Biochemist: Which surface of the target, the FlgN protein from Oscillibacter, does this 69-residue minibinder cover? Here are the sequences.

Target: MNKSGFRDYLVFLRDLGATLDEITEVEQKKAEFVQTDDLDGLNECMKREQALSLTMRSCDQKRDAMLLSLGLQGVRLRELLNYAPAEYREETKKTVEQLCRQYALYRGAFEVARDTLECNLHQVEKILRAADPDAGAQTGYQEESPQLPPRLRTDFRA

Starting binder: MSRREKRRIVRLIAQFASAELPELQDLAERIRRLAESDDDDDEEFISALREFAREAREKLRRLSERIRL

Co-folded model of the target and the binder:
Amino acid sequence: MNKSGFRDYLVFLRDLGATLDEITEVEQKKAEFVQTDDLDGLNECMKREQALSLTMRSCDQKRDAMLLSLGLQGVRLRELLNYAPAEYREETKKTVEQLCRQYALYRGAFEVARDTLECNLHQVEKILRAADPDAGAQTGYQEESPQLPPRLRTDFRA
Amino acid sequence: MSRREKRRIVRLIAQFASAELPELQDLAERIRRLAESDDDDDEEFISALREFAREAREKLRRLSERIRL
């Protein structure tokens, strides 16, 4: 295994963590801008999300390529320490632990955002049923979905 | 439908302005414009909102995380 390539992978993981933090911040700002009716702020968040979405797609591809070049295809984030060269073991542990924390925050923000969208859409659908003289024909969607099962992805799967 | 209720609806759909749901932006903008109209044409507003709700339900059902670590 190339030690320089392994160090480069650790640098990549820290950059990925910073990107996840940026996404988390954007989701939190969107909620704030909705509450204050700030459409300019929402448009700015949209531009950041579009750039971050492209960055994340690139990161996913780059992660796969870097793991392949290291001979670590399919190695998950939590397993990475098992393959770390001795001189990088402590840095690897710290990098993995930090990225796990950043990913948990990102997943939490994503889940809150999705649950908010579900709640808001349910309210819109409720208003439409009250306004529509023949709303029964349009209620084929899963109305009970708002009792969502926990979206427990039990762990990272990097 | 009152202006207050239309503004509440506009706030409810504002969070759908997301990179994950870009197809809904045009519909949301049309609904916002209709909510501000002087025409009192609630029928067009409700029709646009129904279209939005149908599209939003479909896309939200397919929404997933971009990356899994």
């Amino acid at each position: 295994m190339n030690k320089s390539g392994f160090r480069d992978y650790l640098v990549f993981l820290r950059d990925l963590g910073a990107t996840l933090d940026e996404i988390t911040e954007v989701e939190q700002k969107k909620a704030e801008f909705v509450q204050t009716d700030d459409l300019d702020g929402l448009n700015e968040c949209m531009k950041r999300e579009q750039a971050l979405s492209l960055t994340m797609r690139s990161c996913d591809q780059k992660r796969d390529a870097m793991l392949l070049s290291l001979g670590l295809q399919g190695v998950r984030l939590r397993e990475l320490l098992n393959y770390a060269p001795a001189e990088y073991r402590e840095e690897t542990k710290k990098t993995v632990e930090q990225l796990c924390r950043q990913y948990a925050l990102y997943r939490g923000a994503f889940e809150v955002a999705r649950d908010t969208l579900e709640c808001n859409l349910h309210q819109v659908e409720k208003i439409l049923r009250a306004a529509d003289p023949d709303a029964g024909a349009q209620t084929g969607y899963q109305e009970e979905s708002p009792q969502l099962p926990p979206r427990l992805r039990t762990d990272f799967r990097a | 439908m009152s202006r207050r209720e239309k503004r509440r609806i506009v706030r409810l759909i504002a969070q759908f302005a997301s990179a994950e749901l870009p197809e809904l932006q045009d519909l949301a903008e049309r609904i916002r414009r209709l909510a501000e109209s002087d025409d009192d044409d609630d029928e067009e507003f409700i029709s646009a909102l129904r279209e939005f709700a149908r599209e939003a339900r479909e896309k939200l059902r397919r929404l997933s995380e971009r990356i899994r670590l």

Structural biologist: A largely helical surface, mixing hydrophobic and charged side chains. The binder's first and third helices lie against the target helix bearing Leu117, Leu121 and Val124, while its tail reaches toward target Leu99 and Tyr103. Every structure and binding effect we discuss is a computed prediction, not a measurement.

Biochemist: The first mutant combines Ser18Leu and Gln25Leu. Binder Ser18 grazes target Lys30, Met46 and Glu49, and Gln25 has no steady partner.

Structural biologist: The calculation disfavors it. Leu18 meets target Leu42 and Asn43, and Leu25 meets Met46, but binder Leu69 loses target Arg63. The added packing apparently brings no net benefit.

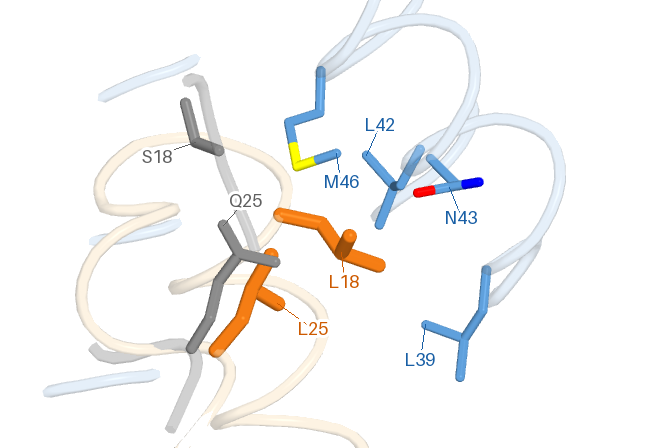
Ser18Leu and Gln25Leu near target Leu42, Asn43 and Met46, with old side chains gray, new ones orange and target residues blue. These views use one predicted model apiece and draw its polar contacts as dashes; a bond that most other predictions lack is treated as absent in the text.

Biochemist: What about Arg8Trp, Leu12Asn and Ser64Phe? Arg8 hydrogen-bonds to target Gln123, Leu12 rests on Asn120, Gln123 and Val124, and Ser64 brushes Phe110.

Structural biologist: Predicted affinity is far lower, and the binder shifts. Trp8 and Phe64 find packing, but Asn12 keeps only target Asn120, and binder Glu65 loses its salt bridge to target Arg107. Giving up a hydrophobic side chain at 12 may contribute.

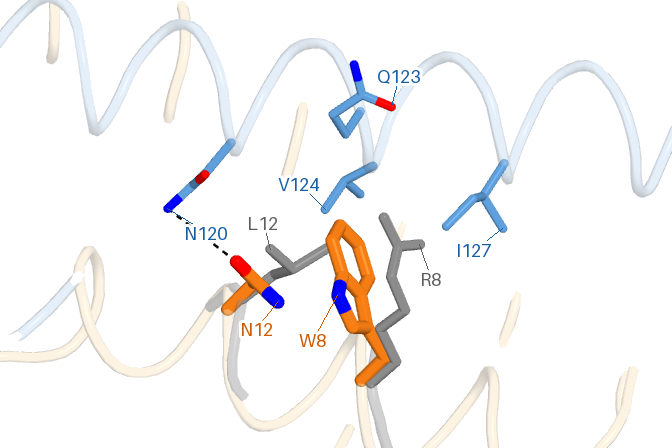
Arg8Trp and Leu12Asn beside target Asn120, Gln123, Val124 and Ile127.

Biochemist: And Gln15Arg alone? Gln15 lies against target Val34.

Structural biologist: It is disfavored by the calculation. Arg15 still touches Val34, but the binder moves, breaking the salt bridge from its Arg11 to target Asp37 and a backbone hydrogen bond from its Leu12 to target Asn120. Perhaps the longer, charged side chain fits poorly here.

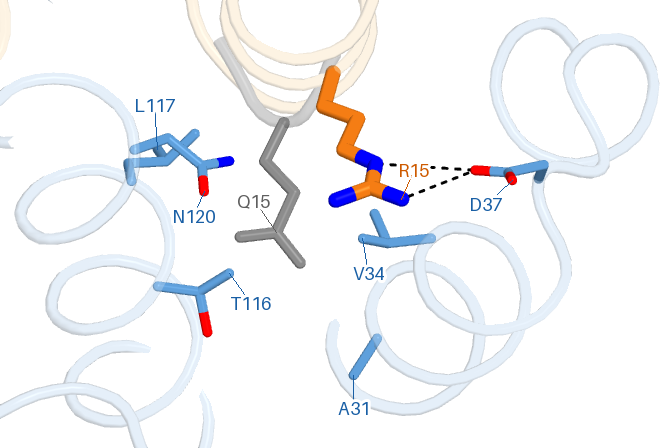
Gln15Arg near target Val34, Asp37 and Asn120.

Biochemist: Arg54Met changes a third-helix residue with no steady target contact.

Structural biologist: Predicted affinity drops. Met54 has no partner either, while binder Ala17 loses target Met46 and binder Glu65 loses target Arg107. Contacts at 54 itself don't explain this.

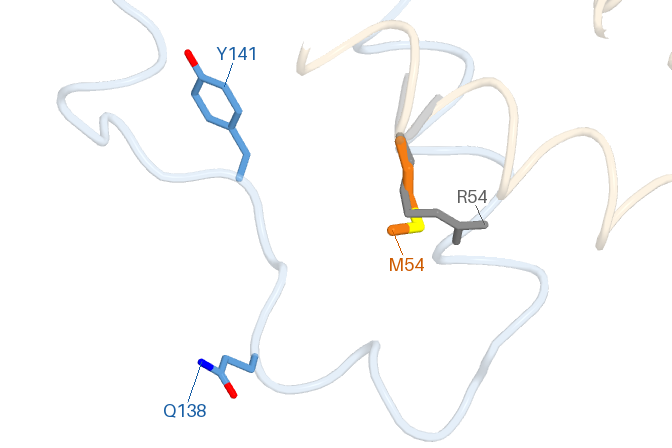
Arg54Met with target Gln138 and Tyr141.

Biochemist: How do Ile46Phe and Arg66Met fare? Ile46 skims target Leu128 and Ala131, and Arg66, in the tail, sits near the like-charged target Arg57.

Structural biologist: The calculation strongly disfavors them. Phe46 reaches target Ala131 and Met66 has no steady partner. The binder shifts and loses contacts with target Met46 and Arg107, which may outweigh any relief from repulsion.

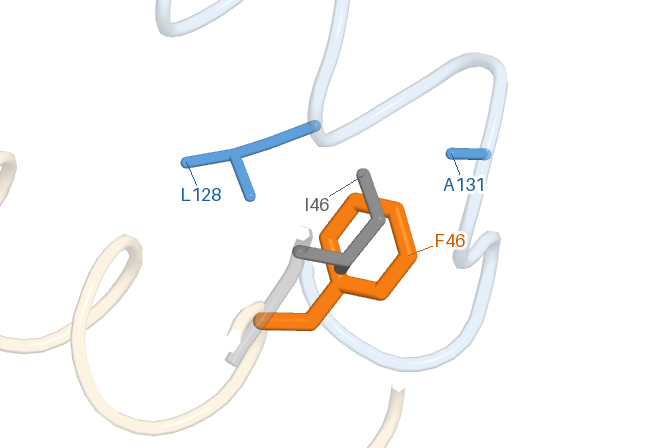
Ile46Phe beside target Leu128 and Ala131.

Biochemist: Take Arg50Lys, Glu65Asp and Leu69Glu. Arg50 touches target Leu128. Glu65 lies on Phe110 and pairs with Arg107, close to Glu111. Leu69 nestles among target Leu16, Arg63, Leu77, Leu99 and Tyr103.

Structural biologist: This mutant has lower predicted affinity. Lys50 gains a salt bridge to target Asp132, but Asp65 loses its contacts and Glu69 only grazes target Arg107. A carboxylate probably suits the leucine's largely hydrophobic pocket poorly.

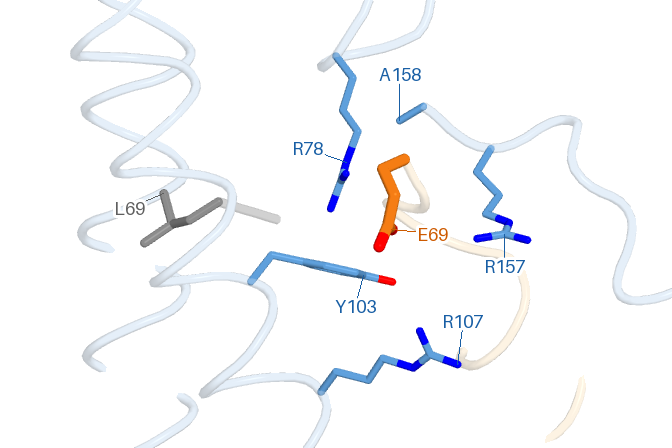
Leu69Glu with target Arg78, Tyr103 and Arg107.

Biochemist: What does Glu65Pro do to that same glutamate, between target Arg107, Phe110 and Glu111?

Structural biologist: Predicted affinity rises, making this the running best. Pro65 sits against target Tyr106, Arg107 and Phe110, and binder Arg66 gains target Met56. The salt bridge is gone, but so is the like charge near Glu111. Proline's ring likely suits the aromatic neighbors and may stiffen the tail.

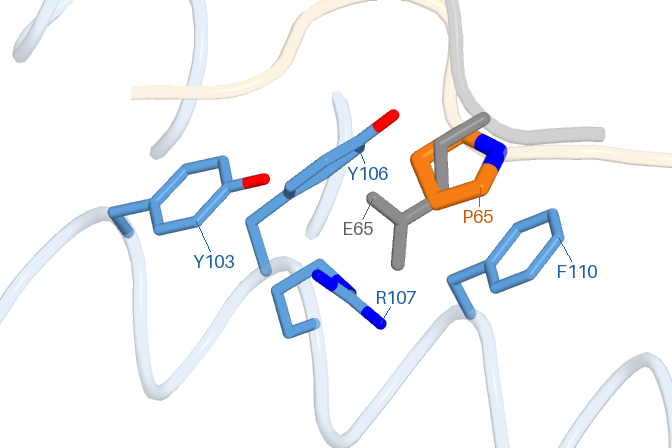
Glu65Pro against target Tyr106, Arg107 and Phe110.

Biochemist: On that background come Leu12Ile, Gln15Gly and Leu63Phe. Leu12 contacts target Asn120, Gln123 and Val124, Gln15 contacts Val34, and Leu63 contacts Phe110.

Structural biologist: The combination is disfavored by the calculation. Phe63 adds target Arg114 and Leu117, but Ile12 loses Gln123 and Gly15 hardly reaches Val34. Glycine could also loosen the first helix, though no mutation is isolated.

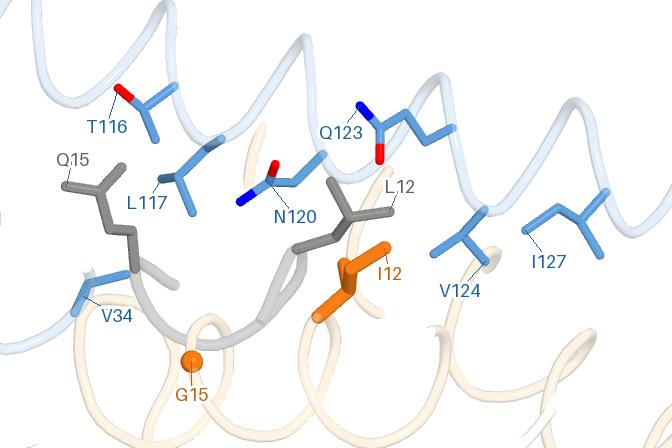
Leu12Ile and Gln15Gly near target Val34, Asn120 and Val124.

Biochemist: And Ala17Ile, Ala53Ser and Ser64Pro? Ala17 touches target Met46. Ala53 lightly contacts Leu121, Val124, Glu125 and Leu128, and Ser64 brushes Phe110.

Structural biologist: Predicted affinity falls steeply. None of the new residues packs firmly, and backbone hydrogen bonds from binder Leu12 and Ala19 to target Asn120 and Glu49 disappear. The first helix may be seated less well.

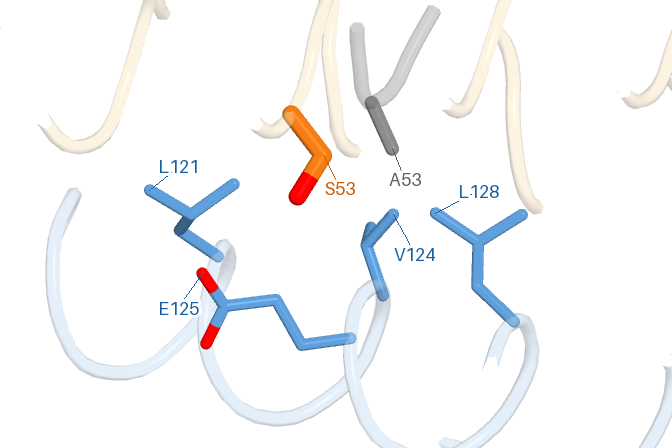
Ala53Ser facing target Leu121, Val124, Glu125 and Leu128.

Biochemist: Consider Glu5Gln, Ala53Val and Arg57Tyr. Glu5 has no steady partner, Ala53 has those light contacts, and Arg57 lies on target Leu121 while forming salt bridges with Glu118 and Glu125.

Structural biologist: The calculation disfavors this mutant. Gln5 grazes target Ile127, Val53 meets Glu125, and Tyr57 hydrogen-bonds to His122 and Glu125. A neutral ring probably cannot replace a positive charge between glutamates.

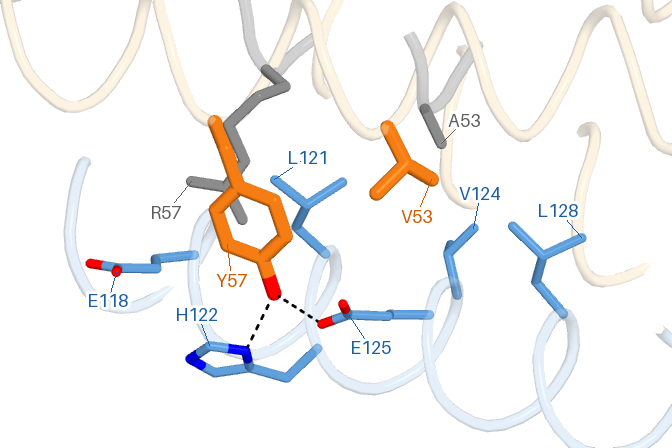
Arg57Tyr and Ala53Val near target Glu118, Leu121, His122 and Glu125.

Biochemist: What happens with Leu12Phe and Ala19Tyr? Leu12 rests on target Asn120, Gln123 and Val124. Ala19 touches Glu49 and Gln50, with a backbone hydrogen bond to Glu49.

Structural biologist: Predicted affinity is lower. Phe12 keeps the leucine's partners, while Tyr19 reaches target Ile23, Ser53 and Met56 instead of the alanine's. Binder Ile67 changes partners too, so the tyrosine may crowd the tail.

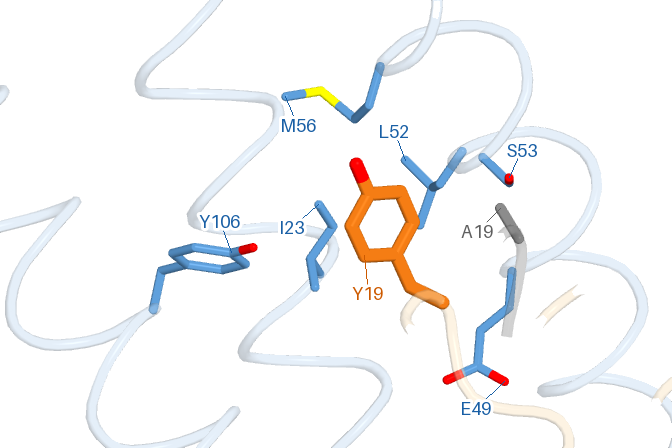
Ala19Tyr near target Ile23, Glu49, Ser53 and Met56.

Biochemist: Now Ile13Phe with Arg57Leu. Ile13 skims target Val124, and Arg57 bridges Glu118 and Glu125.

Structural biologist: They are disfavored by the calculation. Phe13 packs broadly against target Leu117, Asn120, Leu121 and Val124, but the binder shifts, and Leu57 keeps only Leu121. As with tyrosine, the lost salt bridges are a plausible cost.

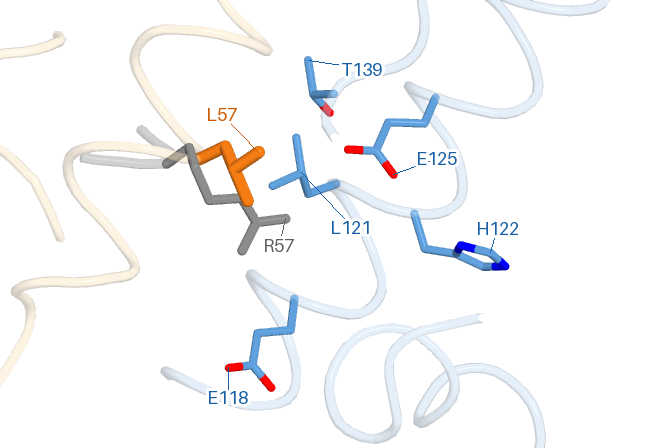
Arg57Leu near target Glu118, Leu121 and Glu125.

Biochemist: And Arg8Tyr with Arg11Tyr? Arg8 hydrogen-bonds to target Gln123, and Arg11 pairs with Asp37.

Structural biologist: Predicted affinity is about unchanged, so the running best stays. Tyr8 lies against target Ile127, Leu148 and Pro149, and Tyr11 against Val34 and Leu152. Aromatic packing seems to roughly balance the lost polar contacts.

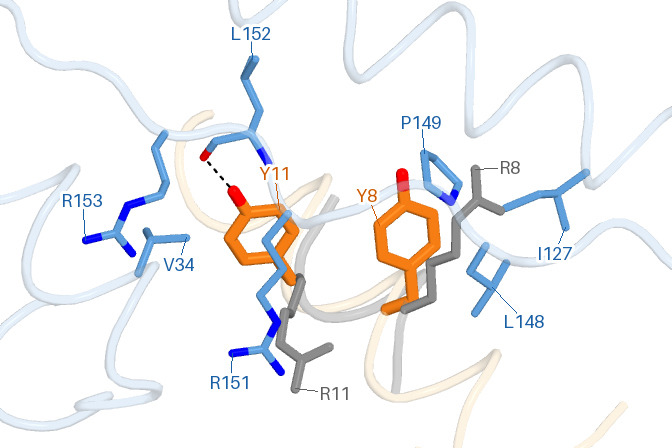
Arg8Tyr and Arg11Tyr with target Val34, Ile127, Leu148, Pro149 and Leu152.

Biochemist: What of Met1Pro and Arg66Lys? Met1 has no steady partner. In the running best, Arg66 pairs with target Glu49, touches Met56, and hydrogen-bonds to Ser53 and, through backbone, Tyr106.

Structural biologist: The calculation favors this mutant, and both mutations join the running best. Pro1 meets target Ile127, while Lys66 touches Glu49 and keeps the Tyr106 bond. The salt bridges of binder positions 11 and 66 vanish, so the contacts don't readily explain the gain.

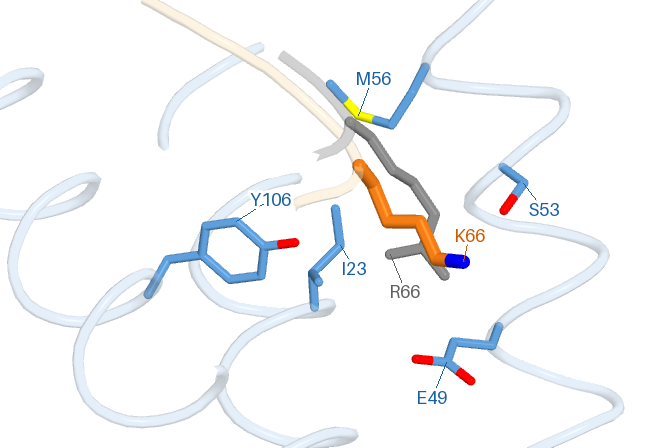
Arg66Lys near target Glu49, Ser53, Met56 and Tyr106.

Biochemist: Then Ser18Lys and Leu63His. Ser18 now touches target Leu42, and Leu63 lies on Phe110 and Arg114.

Structural biologist: Predicted affinity goes down. Lys18 contacts target Leu39 instead, and His63 keeps the leucine's partners, adding a backbone hydrogen bond to Arg114. Placing charged or polar groups beside hydrophobic residues may be the cost.

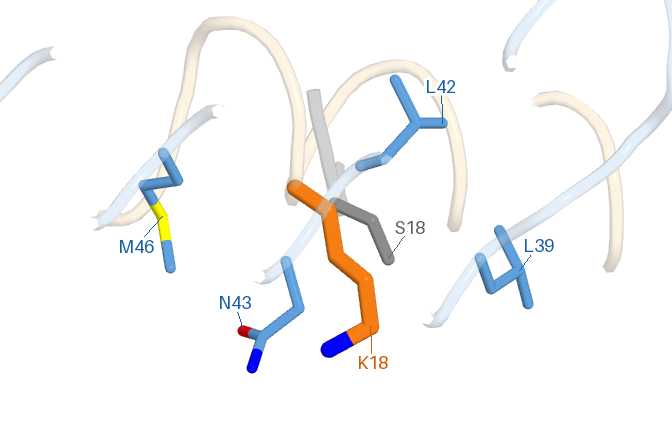
Ser18Lys near target Leu39, Leu42 and Asn43.

Biochemist: How about Gln15Arg, Glu20Ala and Leu69Gly? Gln15 now contacts target Val34, Leu39 and Leu42, hydrogen-bonding to Val34's backbone, Asp37 and Asn120. Glu20 touches Leu117 and pairs with Lys30, near Glu49. Leu69 rests on Leu99 and Tyr103.

Structural biologist: Their predicted affinity is much lower. Arg15 trades those hydrogen bonds for a salt bridge to target Asp37, Ala20 loses Lys30, and Gly69 scarcely touches the pocket. Each could contribute, and Gln15Arg is disfavored alone in the starting design.

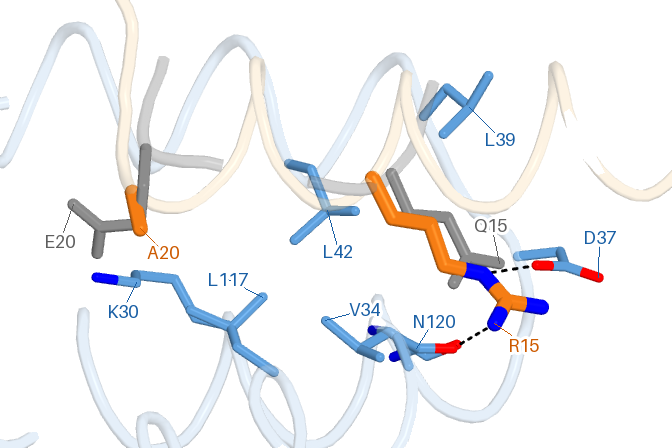
Gln15Arg and Glu20Ala near target Lys30, Val34, Asp37 and Leu117.

Biochemist: And Leu60Ser, Leu63Ile and Leu69Arg? Leu60 covers target Leu117, Glu118 and Leu121, Leu63 covers Phe110 and Arg114, and Leu69 covers Leu99 and Tyr103.

Structural biologist: This mutant is heavily disfavored by the calculation. Ser60 offers only a hydrogen bond to target Glu118, Ile63 loses Arg114, and Arg69 loses Leu99 and approaches target Arg78, despite a backbone bond to Arg63. Lost hydrophobic packing and charge repulsion are likely causes.

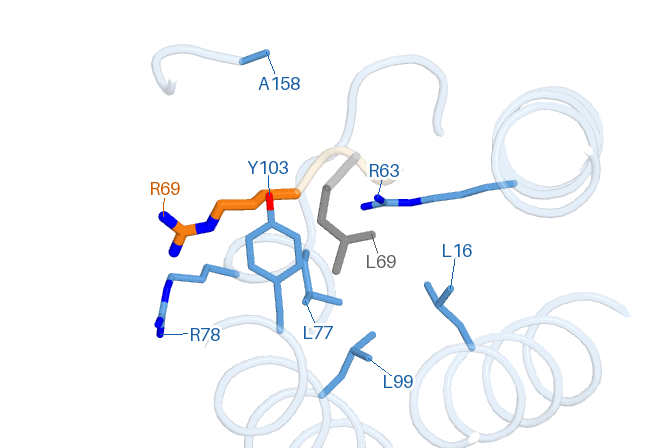
Leu69Arg among target Arg63, Arg78, Leu99 and Tyr103.

Biochemist: What about Leu12Ile, Ala19Ser and Arg32Ile? Leu12 rests on target Asn120, Gln123 and Val124, Ala19 now touches Lys30 and Leu117, and Arg32 has no steady partner.

Structural biologist: Predicted affinity is higher, so this becomes the running best. The binder shifts, placing Ile12 against target Val34, Asp37, Asp38, Leu39 and Leu42. Ser19 hydrogen-bonds to target Lys30 and touches Met46, binder Arg8 pairs with target Asp37, and Ile32 has no steady contact. Leu12Ile also appears in a disfavored mutant, so the gain may depend on the combination reseating the first helix.

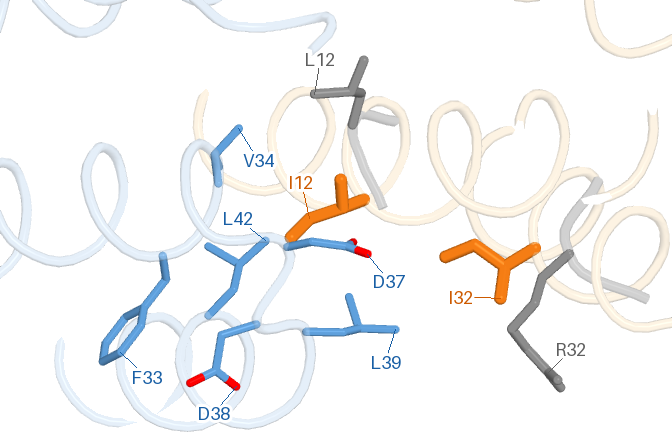
Leu12Ile and Arg32Ile with target Val34, Asp37, Leu39 and Leu42.

Biochemist: Which design is best overall?

Structural biologist: That one, carrying Met1Pro, Leu12Ile, Ala19Ser, Arg32Ile, Glu65Pro and Arg66Lys. Its predicted affinity is far higher than the starting design's, and its interface is confidently modelled.

Final binder: PSRREKRRIVRIIAQFASSELPELQDLAERIIRLAESDDDDDEEFISALREFAREAREKLRRLSPKIRL

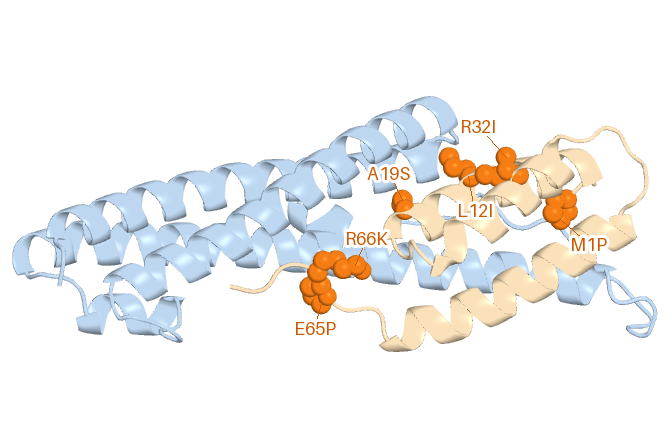
The final complex, with the target pale blue, the binder pale orange and side chains that differ from the start as orange spheres.

Biochemist: So what does this target want from a binder?

Structural biologist: The predictions favor hydrophobic packing with well-placed polar partners. On the binder's first helix, Ile12 and Phe16 cover target Val34 and Leu42, Gln15 and a small Ser19 supply hydrogen bonds, and Arg8 and Glu20 pair with target Asp37 and Lys30. On the third helix, Leu49, Ala56 and Leu60 follow the target's ridge of Leu117, Leu121, Val124 and Leu128, with positive Arg57 between target Glu118 and Glu125. In the tail, they favor proline at 65 against target Tyr106 and Phe110, with Leu63, Ile67 and Leu69 providing hydrophobic anchors.

They argue against arginine at 15 and methionine at 54. More tentatively, since those mutations come in groups, avoid a bulky residue at 19, a neutral one at 57, a small polar one at 12 or 60, and charge or glycine at 69. Extra contacts alone often fail to raise predicted affinity, so judge each mutation by what the whole interface keeps.